# Designing a minibinder against YvqF

The target is the cell wall-active antibiotic response 4TMS protein YvqF from Actinomycetes, possibly just one domain of it.

Target sequence: MGFFSMSTTGSTSRHLALLGGLRRSGTWEVPPRLQVFAAVGGADLDLTQATLPPVTEITKISLVGGLRVRVPAHVRVEVEGFSLVGPRPSSPVGPAAGPDVPVVRLRAYGAFGGVAVVTS

Starting binder sequence: NKFKKFKKLIKKYIKEFKEIVKEDPDEKEEWKRFKKITIKKFKEELKENKDDEEIAENIKQLLKVIKEFDEDLEEELEED

All structures and binding effects described here are predicted by computation, not measured in a laboratory.

1. Q: Might the N58S mutation weaken predicted binding relative to the current lead, which is the starting design? A: Not weaker, just equivalent in the prediction. In binder helix 3, the smaller serine touches target Leu84 just as asparagine does, so the amide seems dispensable. The current lead stays.

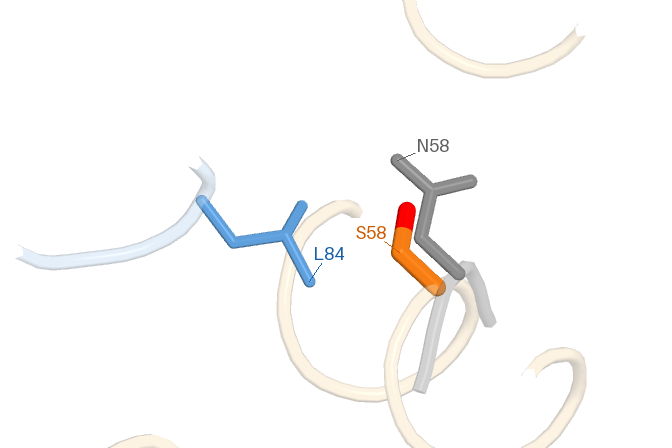
N58S beside target Leu84, with the old side chain gray, the new one orange and target residues blue. Only one of the repeated predictions is pictured each time, with dashes for its possible hydrogen bonds; only those that persist from model to model count as bonds in the text.

2. Q: Does the F6Y, E27M mutant outperform the current lead at predicted binding? A: Yes, it is predicted to outperform, and becomes the current lead. In binder helix 1, Tyr6 keeps phenylalanine's contacts with target Phe82, Tyr109, Gly110 and Ala111, while its hydroxyl allows hydrogen bonds to the backbone of target Ser62 and Ala111. In helix 2, Glu27 only grazes target Gly2, whereas the nonpolar Met27 rests against target Phe3. Binder Tyr13 also gains hydrogen bonds to the target backbone. Either mutation could be responsible for the gain.

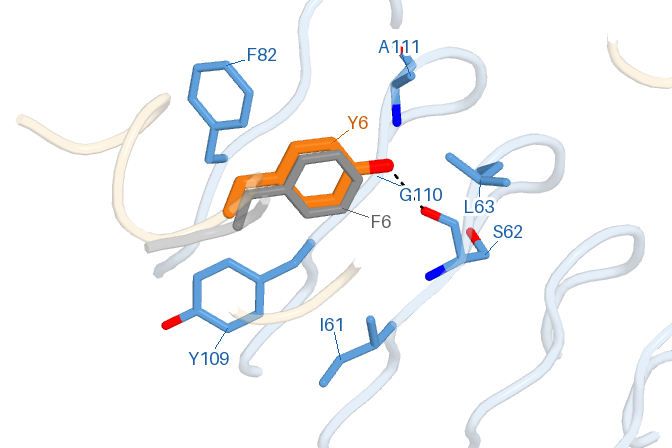
F6Y among target Ser62, Phe82, Tyr109, Gly110 and Ala111.

3. Q: Is the E45D mutant predicted to be a weaker or stronger partner for the target? A: Much weaker, the model suggests. Glu45, in binder helix 2, lies against target Phe112. Aspartate keeps the charge on a shorter side chain, yet the mutant cannot be placed reliably on the target. Charge alone seems insufficient, and the current lead keeps Glu45.

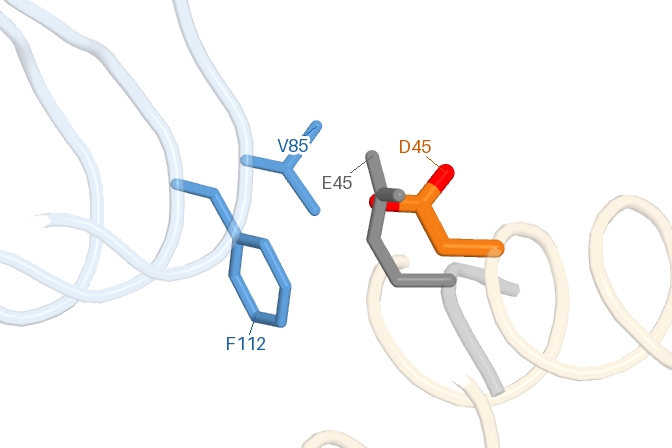
E45D overlaid on the current lead's pose, near target Val85 and Phe112.

4. Q: Would ordering E45Y be expected to give me a better binder than I have now? A: No, a far worse one by prediction. Tyrosine might seem a natural neighbor for target Phe112, but no dependable complex emerges. Its bulk or the missing charge could be the cause, and the mutation is dropped.

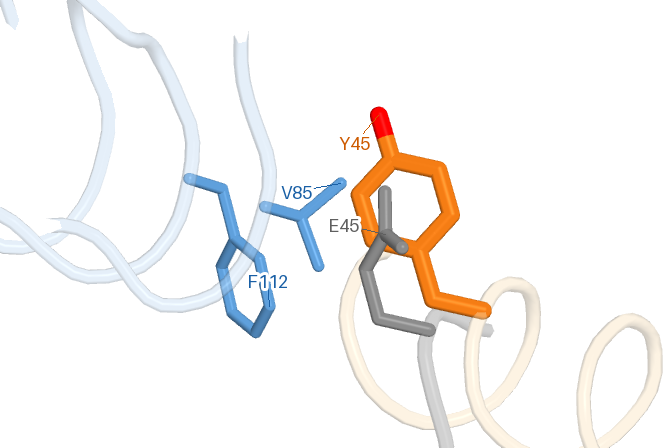
E45Y overlaid on the current lead's pose, near target Val85 and Phe112.

5. Q: Which better describes the E45I mutant in the model: a stronger binder than the current lead, or a weaker one? A: A much weaker one as modelled, again with no trustworthy placement. Isoleucine is nonpolar but branched and uncharged. The site may need glutamate's reach and charge together, although the contact with target Phe112 does not explain such sensitivity. Glu45 stays.

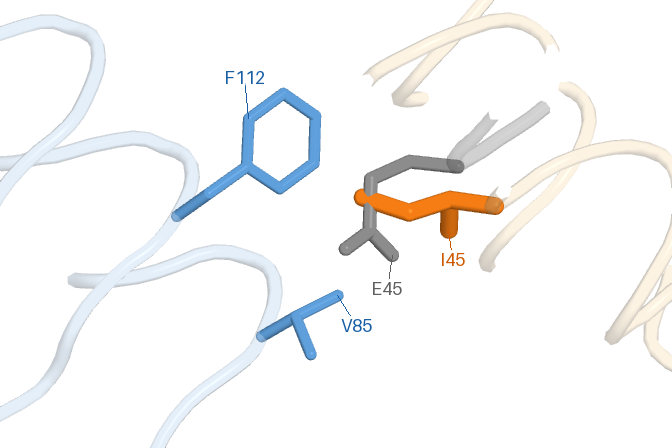
E45I overlaid on the current lead's pose, near target Val85 and Phe112.

6. Q: Might T38I with E71A weaken predicted binding? A: Yes, it is predicted to be far weaker, and neither is kept. In binder helix 2, Ile38 presses against target Val40 and Leu63, which threonine only brushes. Position 71, in helix 3, has no lasting target contact either way. Binder Glu30 loses touch with target Leu18, but the contacts do not explain so large a drop.

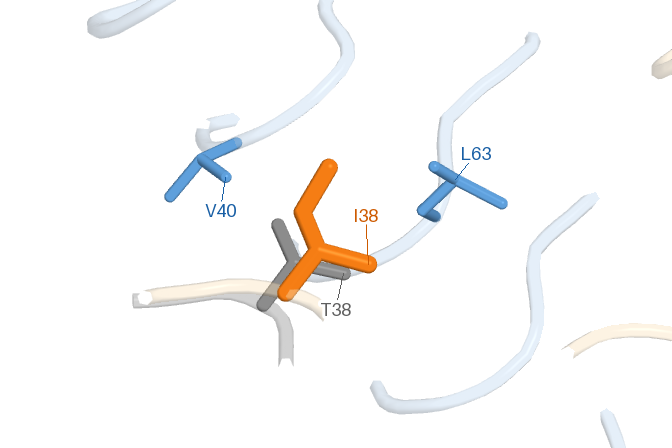
T38I beside target Val40 and Leu63.

7. Q: Does the K2P, P25K mutant outperform the current lead in the binding prediction? A: No, it is predicted to underperform badly and is set aside. Pro2, at the start of binder helix 1, touches target Phe82 as lysine does, and position 25 in helix 2 stays clear of the target. Binder Lys5 gains a hydrogen bond to target Tyr109, while binder Tyr13 loses those to the backbone of target Phe37 and Ala38. Proline restricts backbone shape, so either mutation might disturb a helix end.

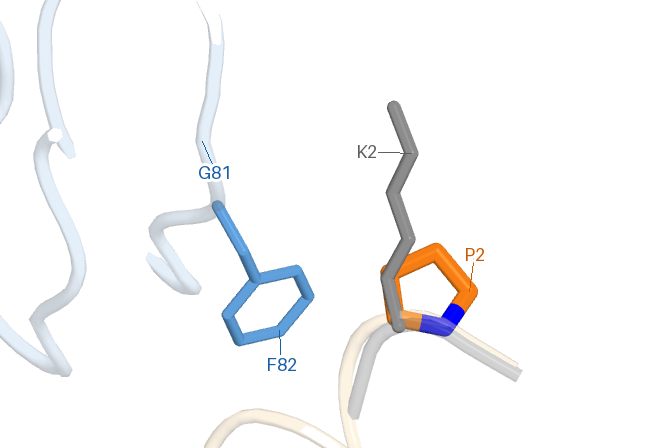
K2P beside target Gly81 and Phe82.

8. Q: Is the Y13L mutant a weaker or stronger predicted partner for the target? A: Stronger, the model suggests, and it becomes the current lead. Tyr13, in binder helix 1, touches target Leu16, Phe37, Ala38 and Ala39 and hydrogen-bonds to the nearby backbone. Leucine gives up those bonds and nestles against target Phe37 and Ile61. Binder Lys5 now hydrogen-bonds to target Tyr109, and binder Ile10 reaches target Ser62. A smaller nonpolar side chain may let the helix sit better against these strands.

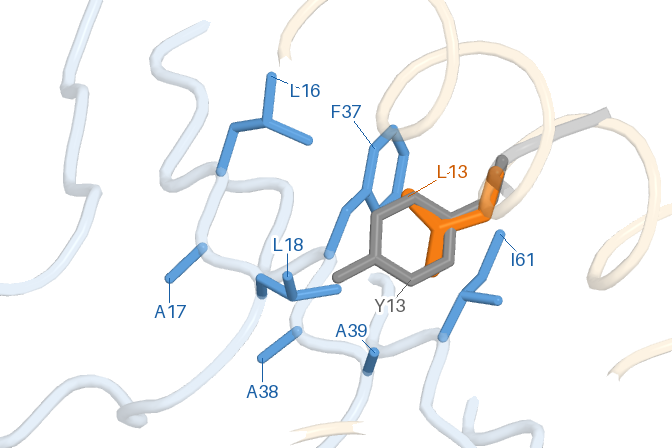
Y13L among target Leu16, Phe37, Ala38, Ala39 and Ile61.

9. Q: Would ordering Y6T with E45W be expected to give me a better binder? A: No, a far worse one by prediction, so the current lead stands. Binder Thr6 touches only target Leu84, losing tyrosine's ring contacts and backbone hydrogen bonds. Binder Trp45 spreads across target Leu84, Val85 and Phe112, while binder Lys2 and Phe3 leave target Phe82. The larger footprint at position 45 does not rescue the pair, and either mutation could be at fault.

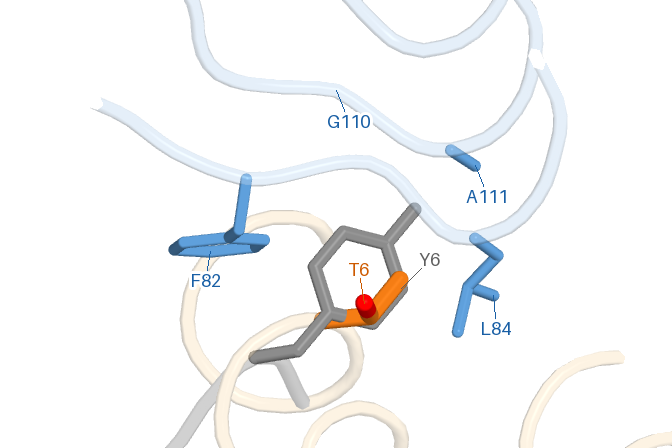
Y6T, with the old binder overlaid on the new pose, near target Phe82, Leu84, Gly110 and Ala111.

10. Q: Which better describes the L9F, E45N mutant in the model: a stronger binder or a weaker one? A: A much weaker one as modelled, and it is dropped. In binder helix 1, Phe9 keeps leucine's contacts with target Ile61 and Tyr109, and binder Asn45 still meets target Phe112. However, binder Lys5 loses target Tyr109, and binder Ile10 loses target Ser62. The larger ring may crowd its neighbors, but the earlier results make the loss of Glu45 suspect too.

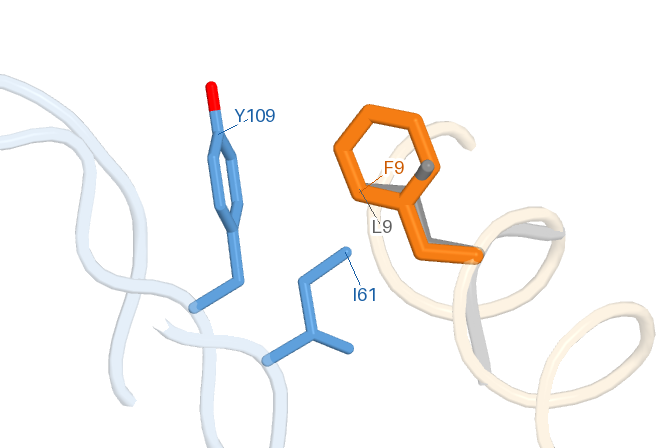
L9F beside target Ile61 and Tyr109.

11. Q: Might K5F weaken predicted binding? A: Yes, it is predicted to be far weaker, with no reliable arrangement on the target. Lys5, in binder helix 1, both lies along target Tyr109 and hydrogen-bonds to it. Phenylalanine cannot make that bond, which suggests that a flexible chain with a polar tip suits this spot. Lys5 stays.

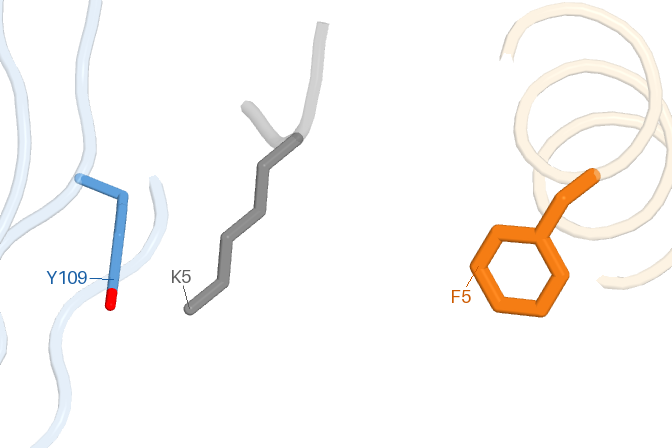
K5F overlaid on the current lead's pose, beside target Tyr109.

12. Q: Does the E30L mutant outperform the current lead at predicted binding? A: No, it is predicted to underperform by a wide margin, and its position on the target is uncertain. Glu30, in binder helix 2, touches target Gly2, Phe3, Leu18 and Leu19 and hydrogen-bonds to the backbone of target Phe3. Leucine's side chain cannot accept a hydrogen bond, which may matter more than its fit with nonpolar neighbors. It is not kept.

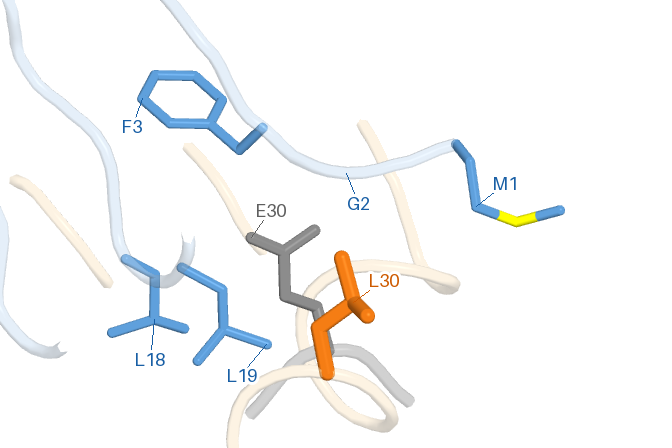
E30L overlaid on the current lead's pose, near target Gly2, Phe3, Leu18 and Leu19.

13. Q: Is the F3L, E16I mutant a weaker or stronger predicted partner? A: Much weaker, the model suggests, and the current lead stands. In helix 1, binder Phe3 contacts target Phe82 and Leu84, and binder Glu16 contacts target Leu16. The mutant loses an aromatic ring and a charge and yields no dependable complex, so the two effects cannot be separated.

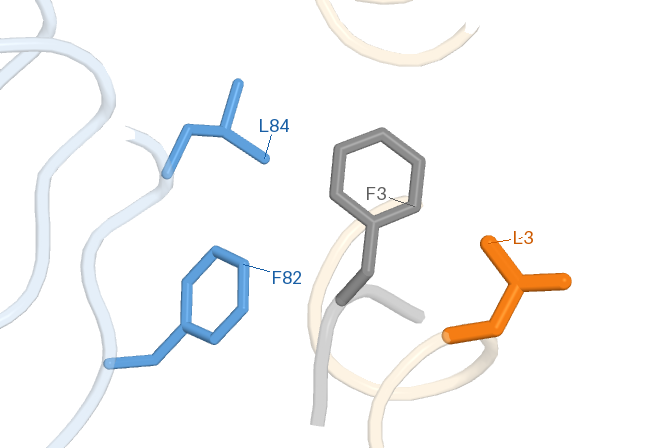
F3L overlaid on the current lead's pose, beside target Phe82 and Leu84.

14. Q: Would ordering K2A with F3K be expected to give me a better binder? A: No, a far worse one by prediction, and both are dropped. Binder Lys2 and Phe3 normally lean on target Phe82. Here the binder shifts, leaving its Ala2 grazing target Met1 and Leu19 and its Lys3 without a lasting partner. Binder Lys5 and Tyr6 lose their hydrogen bonds as well. The start of helix 1 may therefore help hold the whole binder in position.

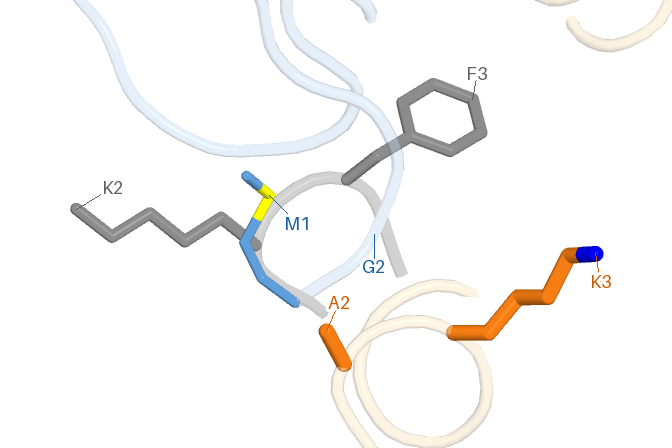
K2A and F3K, with the old binder overlaid on the new pose, near target Met1 and Gly2.

15. Q: Which better describes the F3L, E45Y mutant in the model: a stronger binder or a weaker one? A: A much weaker one as modelled, with no convincing placement, so it is set aside. It alters the binder's contacts with target Phe82 and Leu84 at position 3, and with target Phe112 at position 45. E45Y alone has a similar effect in mutant 4, so this says little about F3L.

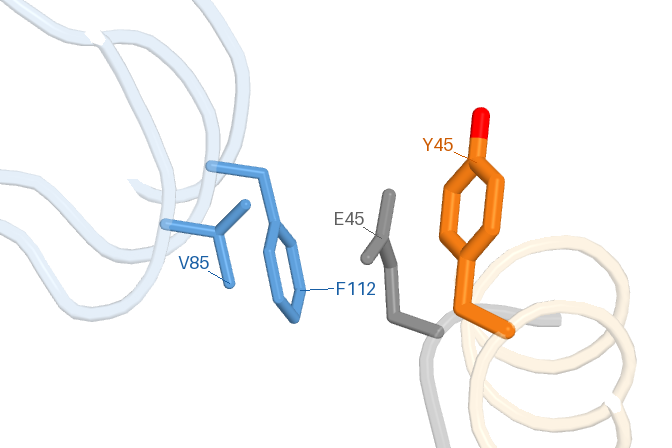
E45Y overlaid on the current lead's pose, near target Val85 and Phe112.

16. Q: Might L13F with E30Q weaken predicted binding? A: Yes, it is predicted to be weaker, and the current lead stays. Binder Phe13 trades target Ile61 for Leu16, Ala38 and Ala39, much like the earlier tyrosine, and the binder contacts gained with leucine at Lys5 and Ile10 disappear. Binder Gln30 keeps only target Gly2 and loses the backbone hydrogen bond. Either the restored ring or the lost charge could account for the decline.

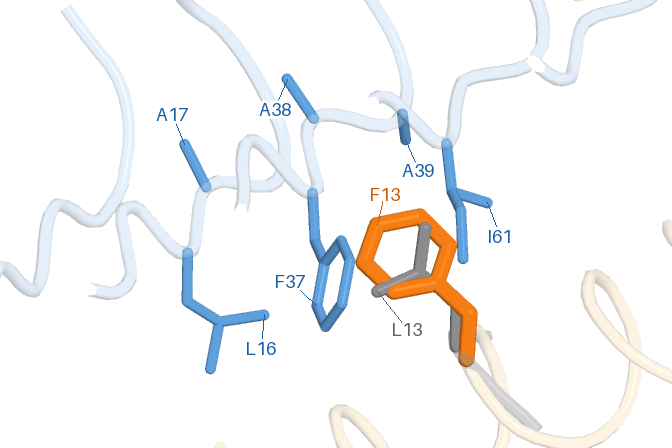
L13F among target Leu16, Phe37, Ala38, Ala39 and Ile61.

17. Q: Does the Y6Q, L9I mutant outperform the current lead at predicted binding? A: No, it is predicted to fall far short, and no reliable complex forms in the model. Glutamine at binder position 6 can hydrogen-bond but has no ring to set against target Phe82 and Tyr109. Isoleucine at position 9 brings a branch nearer the helix backbone, beside target Ile61. Either might spoil the fit, and neither is kept.

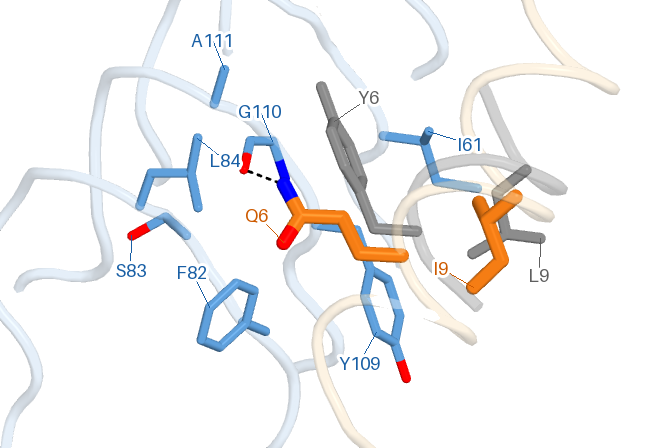
Y6Q and L9I near target Ile61, Phe82, Tyr109, Gly110 and Ala111.

18. Q: Is the E30D, E48K mutant a weaker or stronger predicted partner? A: Stronger, the model suggests, and it becomes the current lead. Binder Asp30 keeps the negative charge, touches target Met1 and Gly2, and hydrogen-bonds to the backbone of target Gly2 instead of Phe3. Binder Phe17 exchanges target Phe3 for Phe4 and Ala39, and binder Ile14 reaches target Leu63. The shorter acid may reseat the target's N-terminus. Position 48, in binder helix 2, has no lasting target contact, but its charge reversal could still contribute.

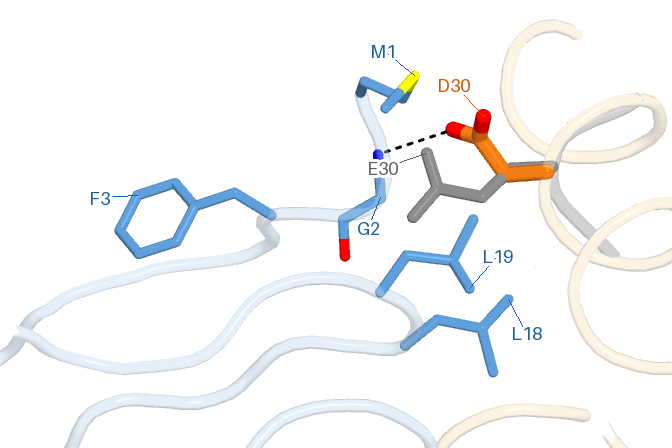
E30D near target Met1, Gly2, Phe3, Leu18 and Leu19.

19. Q: Would ordering M27E with E45D be expected to give me a better binder? A: No, a far worse one by prediction, so the current lead stands. Binder Met27 rests on target Phe4, whereas Glu27 turns to target Phe3 and hydrogen-bonds to its backbone. Binder Phe17 loses target Phe4 too. Binder Asp45 still touches target Phe112, but E45D alone is damaging in mutant 3, so M27E cannot be singled out.

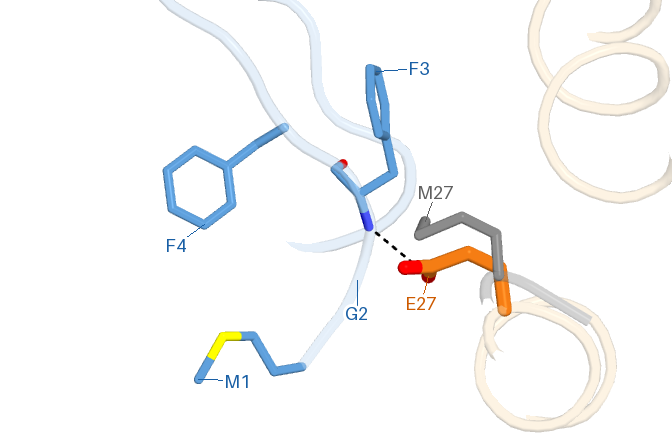
M27E near target Met1, Gly2, Phe3 and Phe4.

The best design is mutant 18, which carries F6Y, Y13L, E27M, E30D and E48K. It is predicted to bind far better than the starting design, and its interface is modelled with confidence.

Final binder sequence: NKFKKYKKLIKKLIKEFKEIVKEDPDMKEDWKRFKKITIKKFKEELKKNKDDEEIAENIKQLLKVIKEFDEDLEEELEED

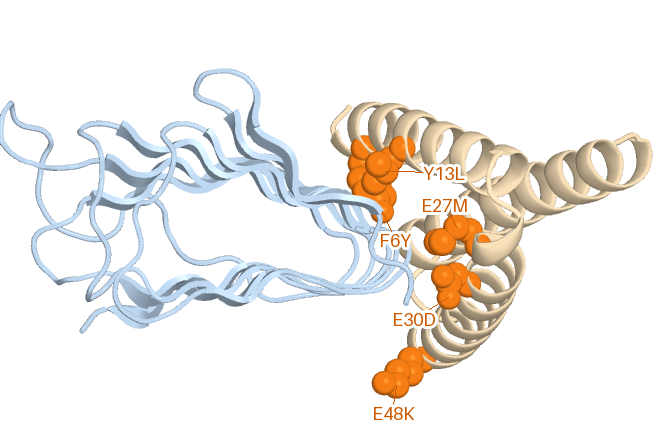
The final complex, with the target pale blue, the binder pale orange and the side chains that differ from the start as orange spheres.

The predictions favor a largely nonpolar interface with a few well-placed hydrogen bonds. In binder helix 1, that means a ring at position 3 against target Phe82 and Leu84, lysine at 5 beside target Tyr109, and tyrosine at 6 reaching the backbone of target Ser62 and Ala111. Leucines at 9 and 13 cover target Ile61, with the smaller side chain preferred over tyrosine at 13.

In helix 2, the predictions favor methionine at 27 against target Phe4, an acid at 30 by the target's N-terminal backbone, and glutamate at 45 against target Phe112. Binder Phe17, Phe34 and Phe42, which are never mutated, cover target Leu18, Leu63 and Phe112 between them. Support for the choices at positions 3, 6, 9 and 27, and for aspartate over glutamate at 30, comes only from paired mutations.

The predictions argue most clearly against replacing binder Glu45, putting phenylalanine at 5 or putting leucine at 30. A nonpolar neighbor on this target is not, by itself, a reason to give up a charged side chain.